# Designing a nanobody against CutA

The target is CutA, a divalent-cation tolerance protein from Campylobacterota. The site spans helices, strands and loops, mixing aromatic and acidic side chains with exposed backbone.

Target sequence: MKVSDYCTITTTTDNQENVELITQTLLQKELAACVQTSSIESSYRWRGKIITSKEIRLDIKTKVSLFDEVKEAIEALHTYDVPEILMIKIDAASHNYLHWIDDETVKPHYTETVTDALLQKL

Starting nanobody: QVQLVESGGGLVQPGGSLRLSCAASGFTIGDYASSWVRQAPGEGFEWVSSIRKTGKIYDGDSAKGRFTTSRDDAKNTLYLQMSNLQPEDTGVYYCATALEEDPRTSTLSWGQGTQVTVSS

Structure prediction before any mutation:
Amino acid sequence: MKVSDYCTITTTTDNQENVELITQTLLQKELAACVQTSSIESSYRWRGKIITSKEIRLDIKTKVSLFDEVKEAIEALHTYDVPEILMIKIDAASHNYLHWIDDETVKPHYTETVTDALLQKL
Amino acid sequence: QVQLVESGGGLVQPGGSLRLSCAASGFTIGDYASSWVRQAPGEGFEWVSSIRKTGKIYDGDSAKGRFTTSRDDAKNTLYLQMSNLQPEDTGVYYCATALEEDPRTSTLSWGQGTQVTVSS
Repeated sequence: MKVSDYCTITTTTDNQENVELITQTLLQKELAACVQTSSIESSYRWRGKIITSKEIRLDIKTKVSLFDEVKEAIEALHTYDVPEILMIKIDAASHNYLHWIDDETVKPHYTETVTDALLQKL
Repeated sequence: QVQLVESGGGLVQPGGSLRLSCAASGFTIGDYASSWVRQAPGEGFEWVSSIRKTGKIYDGDSAKGRFTTSRDDAKNTLYLQMSNLQPEDTGVYYCATALEEDPRTSTLSWGQGTQVTVSS
């Protein structure tokens, strides 16, 4: 287990329905161990003015190897034309937390073994 | 006035097909991203598929291999062609369009929904 194999992926949206769809999709597909939300205010330039809007930030705890699948799910579900989809690799974390991320996310090598297939059938 | 109107729902037997339509008025549907979303009785919303303004289509797990999303810009209409329908596909089907007002502000516009019932 290398700490650099784990990450937080961030996205933001302005509607709660989008939060719920993204969260349910990522968790049901086992693409994330956890999705955390927070209320934020965003300021940006638009048509020559500085606009401030309220958004919801999603912090998605997962593995670096799952970034492309998480990105595709967000792109499919997001209401913005150009959504934020950023990956921030983890520099340090507690061992048990990283182990939990492994336990809650897709493990292609583990699920391809004969032993794992027999256990799932039980 | 922005409006989405779904149609094409009905009662079908398992294995049957339906084509749902979502007619847009008050805006050009091809300028925005749109989605099909469904809700079974007593359940939350389930994403079915999306189409971006570029025409790129994303299918949810329930749609892969059975449902096809398309957009006819000339008719300002979004379609969902459903085949091999099963009882678990029963629910109200909505189209929703994300009307982006600025890069971080959007309004979801929803239709009233069309009922799909799959039973023998």

Every structure and change in binding described here is a computational prediction, not an experimental observation. Numbering is sequential along each chain and follows no antibody scheme.

At the start, the nanobody's second binding loop, CDR2, lies along target residues E72 to D81. Its third, CDR3, meets target D14, Y44, W46 and the loop around Y80. Each round mutates the incumbent, the best design so far.

Round 1. The interface with the target after P103W is predicted to be far less stable. This CDR3 proline rests against target W46, whereas the tryptophan variant cannot be placed with confidence. The bulky ring may not fit, or the loop may need proline's rigidity.

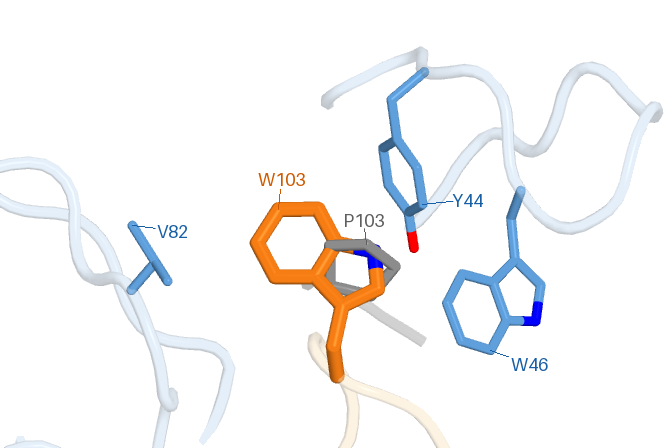
P103W beside target Y44, W46 and V82, with the old side chain gray, the new one orange and target residues blue. Each close-up shows one of several predicted models, with close polar atoms joined by dashes; the discussion ignores those that don't recur across predictions.

Round 2. Under T105K, modelled binding is essentially unaffected. The CDR3 threonine only grazes target D14, Y44, S53 and Y80. Lysine likewise just brushes D14 and Y80, forming no salt bridge despite the nearby acid. The incumbent stays.

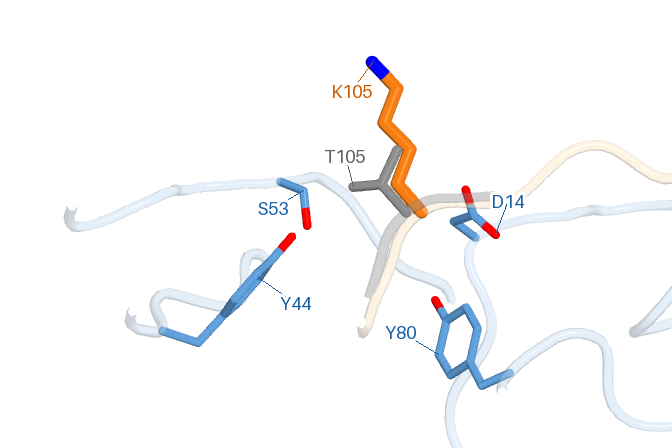
T105K beside target D14, Y44, S53 and Y80.

Round 3. With Y58K and S106T, the nanobody is expected to bind far less readily. Its Y58 lies against helical target residues E72, E75 and A76, while its S106 hydrogen-bonds to target D14 and T79. The variant has no reliable placement. Losing the flat ring or crowding the serine's site with a methyl group could be responsible.

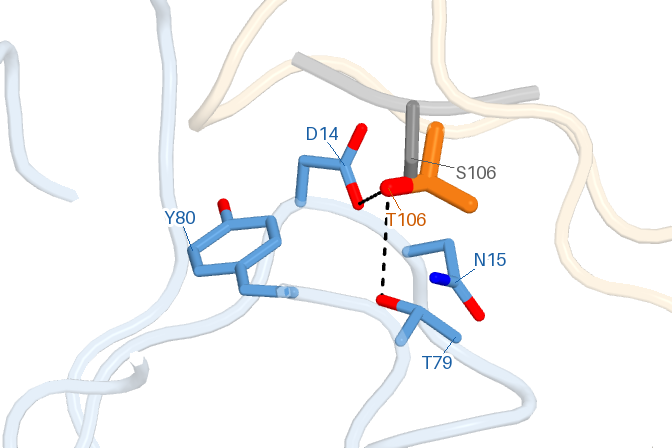
S106T beside target D14, N15, T79 and Y80.

Round 4. By the model's reckoning, the Y58L and L108P variant is a far weaker binder than the incumbent. Leucine removes the aromatic face presented to the target helix, and proline constrains the CDR3 backbone where L108 meets target T79. No trustworthy complex emerges to show which matters.

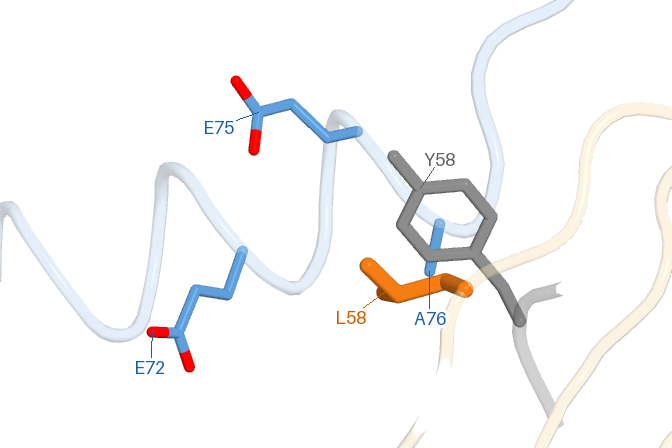
Y58L beside target E72, E75 and A76.

Round 5. After R52H and T105Y, the computed interface is far less stable. R52 in CDR2 hydrogen-bonds to the backbone of target H78 and Y80, which histidine may be too short to reach. Tyrosine also adds bulk at a position of only glancing contact. The variant's placement is uncertain, leaving both explanations open.

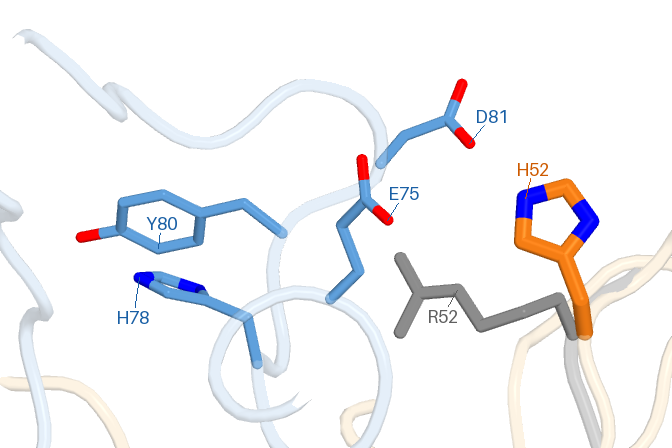
R52H, overlaid on the earlier design's pose, beside target E75, H78, Y80 and D81.

Round 6. Under S50T and Y58R, predicted binding is far worse. The binder's small S50 sits against target A76 and hydrogen-bonds to its backbone, so branching may crowd it. Arginine at 58 might seem suited to target E72 and E75, yet the pair yields no dependable complex.

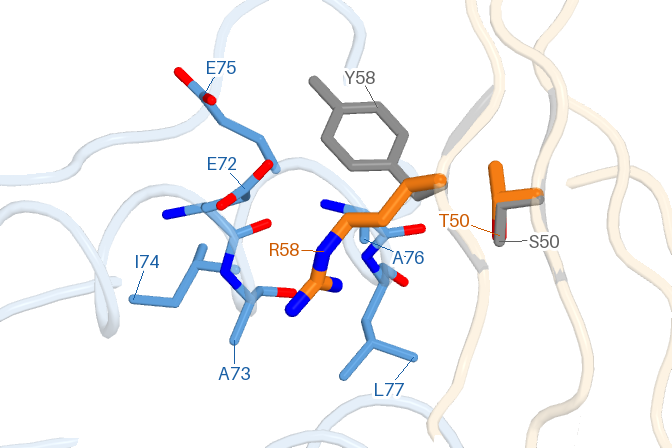
Y58R and S50T, overlaid on the earlier design's pose, beside target E72, E75, A76 and L77.

Round 7. With A98K, the nanobody is predicted to bind far less readily. Alanine at the base of CDR3 nestles against target T79, and the lysine variant finds no convincing fit. There is probably little room for a long, charged side chain.

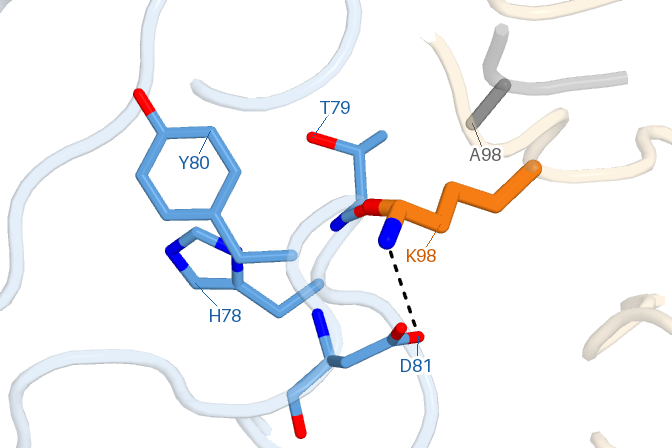
A98K beside target H78, T79, Y80 and D81.

Round 8. The R52L and Y58E variant is, by the model's reckoning, a much weaker binder than the incumbent. Leucine cannot supply arginine's hydrogen bonds to the target backbone, and glutamate would bring negative charge toward target E72 and E75. Either could explain why the binding position becomes uncertain.

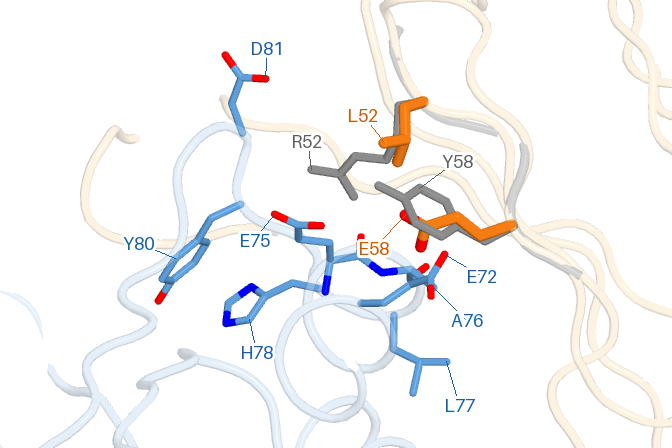
Y58E and R52L, overlaid on the earlier design's pose, beside target E72, E75, H78 and Y80.

Round 9. The interface after T54S and E100Q is predicted to be more stable. The binder's E100 holds a negative charge close to target D81. Neutral glutamine keeps the contact with target Y80 and the hydrogen bond to D81's backbone, although binder K53 loses its salt bridge to D81. Position 54 makes no lasting contact before or after, so relief of repulsion is the likely explanation, though it is not tested alone. Both mutations enter the incumbent.

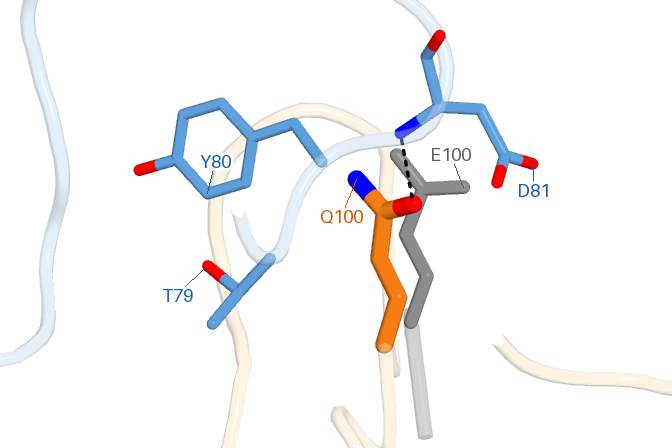
E100Q beside target T79, Y80 and D81.

Round 10. Under S50N and K53M, computed binding is worse. Asparagine still touches target A76 but loses serine's hydrogen bond to its backbone, and binder W110 loses its bond to target E17. Methionine settles against target D81, and the backbone of binder E101 bonds to target W46, but these gains apparently do not compensate.

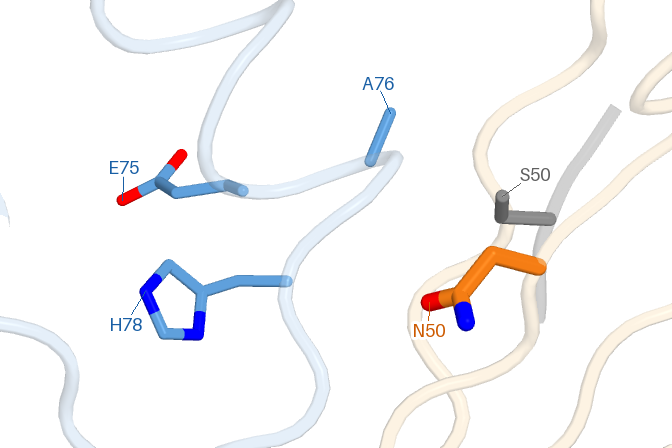
S50N beside target E75, A76 and H78.

Round 11. With R104K and S106R, the nanobody is expected to bind far less readily. Its R104 lies against target Y44, E55 and Y80, and its S106 bonds to target D14 and T79. The variant cannot be positioned reliably. Lysine preserves the charge at 104, making the large arginine at 106 the more drastic change.

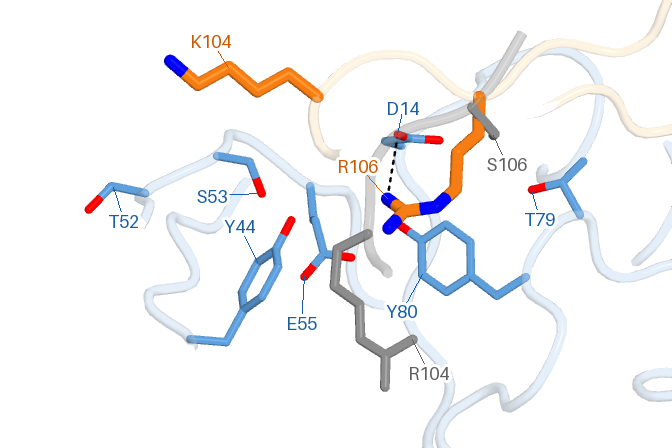
S106R and R104K beside target D14, Y44, E55, T79 and Y80.

Round 12. The model rates the S50Y and P103I variant a far weaker binder than the incumbent. Tyrosine puts a large ring where serine fits against target A76, while isoleucine replaces the proline now resting on target Y44 and W46. Crowding and a looser loop are both possible, but there is no credible complex to inspect.

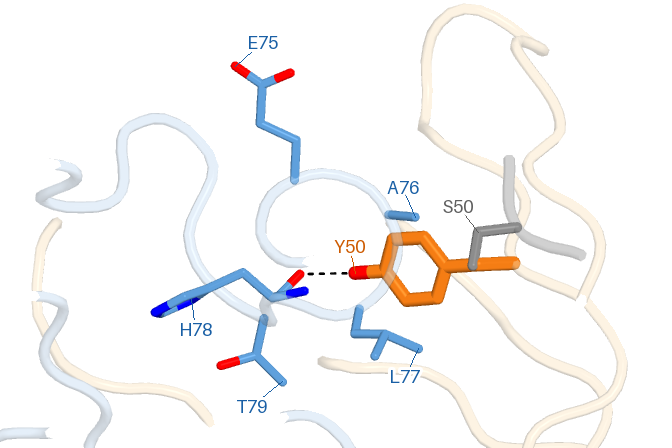
S50Y beside target E75, A76, L77, H78 and T79.

Round 13. After R104K and L108M, the modelled interface is more stable. Lysine gives up arginine's hydrogen bond to the backbone of target V82, keeps its other contacts, and adds packing against target S42 and a salt bridge with E55. Methionine, like leucine in the incumbent, only skims the target. Binder S50 loses its packing, and binder S106 and W110 lose bonds to target T79 and E17 respectively. The salt bridge may outweigh these losses, though neither mutation is isolated. Both are carried forward, and the result points to S106R as the likelier problem in round 11.

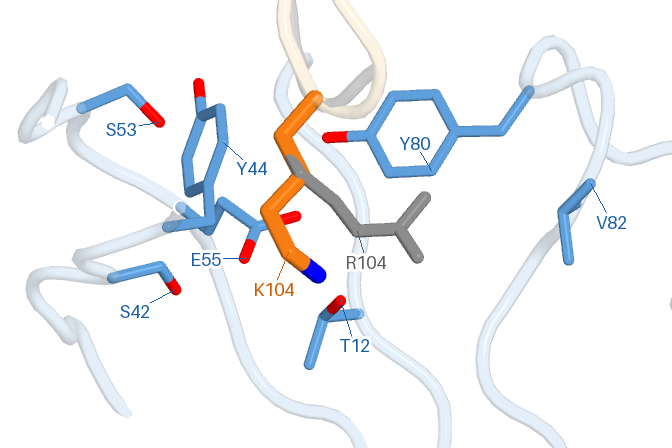
R104K beside target S42, Y44, E55, Y80 and V82.

Round 14. Under D31E and Q100P, predicted binding is worse. Position 31 in CDR1 has no steady contact either way. Proline touches target D81 but loses glutamine's hydrogen bond to that backbone and its packing against Y80. Binder R52 also loses its bonds to target Y80 and D81. Weaker hydrogen bonding to this loop probably outweighs new packing by binder V37, W47 and S50.

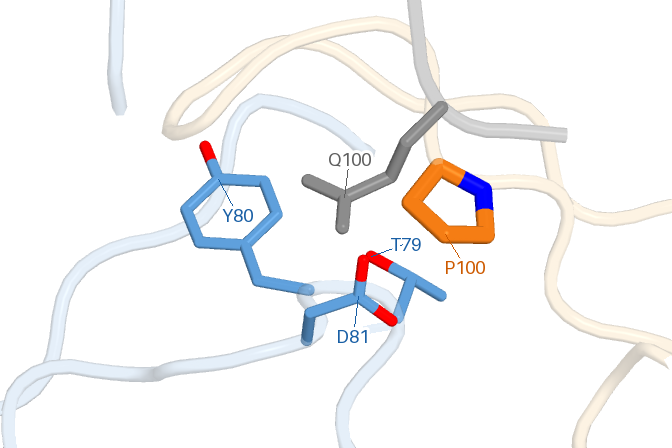
Q100P beside target T79, Y80 and D81.

Round 15. With R52A, the nanobody is predicted to bind far less readily. Arginine bonds to the backbone of target E75, H78, Y80 and D81, whereas alanine holds no lasting contact. Binder Y58 also loses a hydrogen bond to target E75, and gains elsewhere do not rescue the design. This single mutation shows the importance of R52, probably through its reach and hydrogen-bond donors.

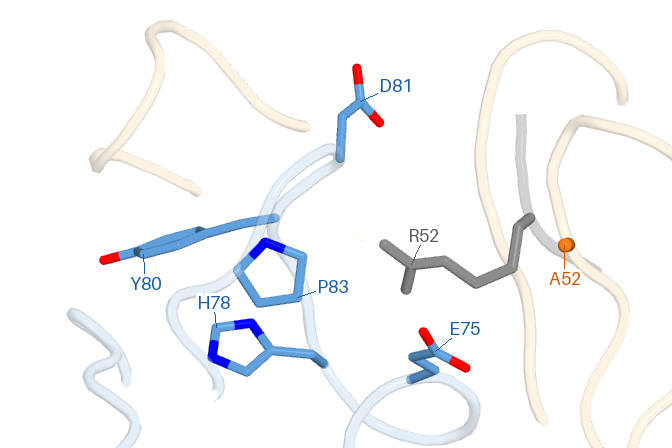
R52A beside target E75, H78, Y80 and D81.

Round 16. By the model's reckoning, the A98G variant is a stronger binder than the incumbent. Removing the methyl group reduces contact with target T79, and binder R52 loses its bond to target D81. However, binder V37 and S50 now pack against target L21 and A76, and the backbone of binder F45 bonds to target Q28. Glycine may let the nanobody settle closer to the helices. The mutation is kept.

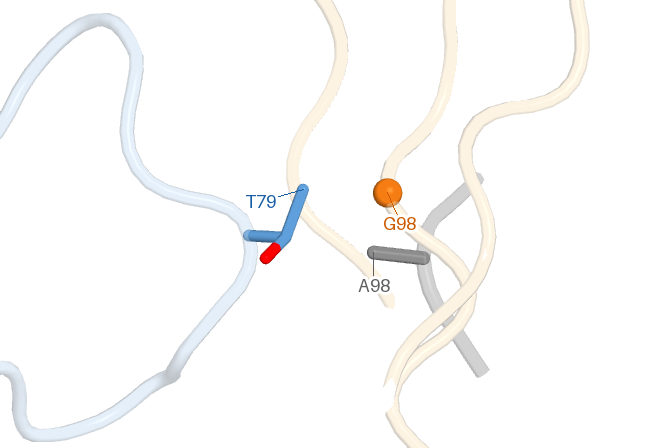
A98G beside target T79.

Round 17. The interface after P103I and M108T is computed to be far less stable. Isoleucine retains proline's contacts with target Y44 and W46. The incumbent's M108 now spreads across target N15, E17, N18, L21 and T79, while threonine offers only a hydrogen bond to N15. Lost packing is a plausible cause, although losing proline's rigidity may contribute.

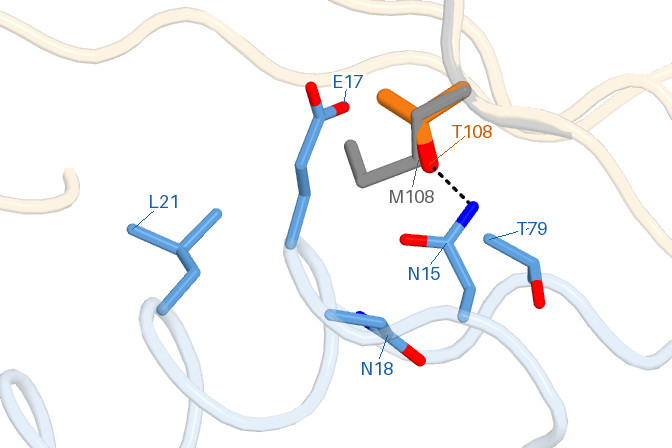
M108T beside target N15, E17, N18, L21 and T79.

The best design comes from round 16 and carries T54S, A98G, E100Q, R104K and L108M. It is predicted to bind far better than the starting nanobody.

Final sequence: QVQLVESGGGLVQPGGSLRLSCAASGFTIGDYASSWVRQAPGEGFEWVSSIRKSGKIYDGDSAKGRFTTSRDDAKNTLYLQMSNLQPEDTGVYYCATGLQEDPKTSTMSWGQGTQVTVSS

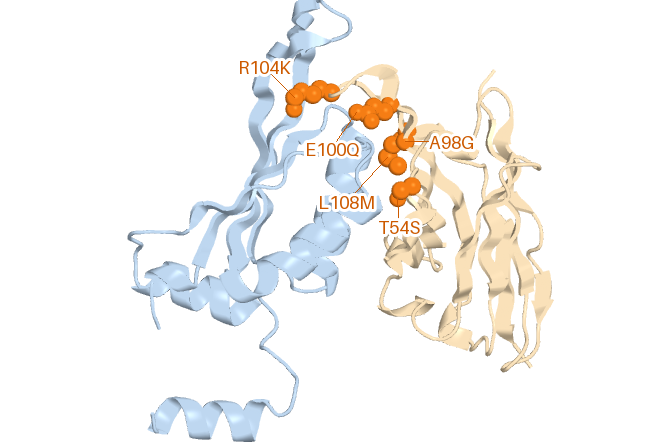
The final complex, with the target pale blue, the binder pale orange and side chains that differ from the start as orange spheres.

The predictions favor a binder that hydrogen-bonds to the target backbone from E75 to D81, using a long arginine at 52, a small serine at 50 and a neutral glutamine at 100. They also favor tyrosine at 58 against the target helix, proline at 103 against target Y44 and W46, lysine at 104 beside target E55, serine at 106 beside target D14, and flexible methionine at 108. Glycine at 98 appears to help the nanobody's framework meet the helices. Positions 52, 98 and 103 have support from single mutations, while the other preferences rest on pairs and contacts.

The predictions argue against bulk at binder positions 50, 98 and 106, negative charge beside the target's acids, proline at 100, and replacing R52, Y58 or P103. Positive charge alone is not enough on this acidic surface: it appears useful only where the side chain fits and reaches a partner.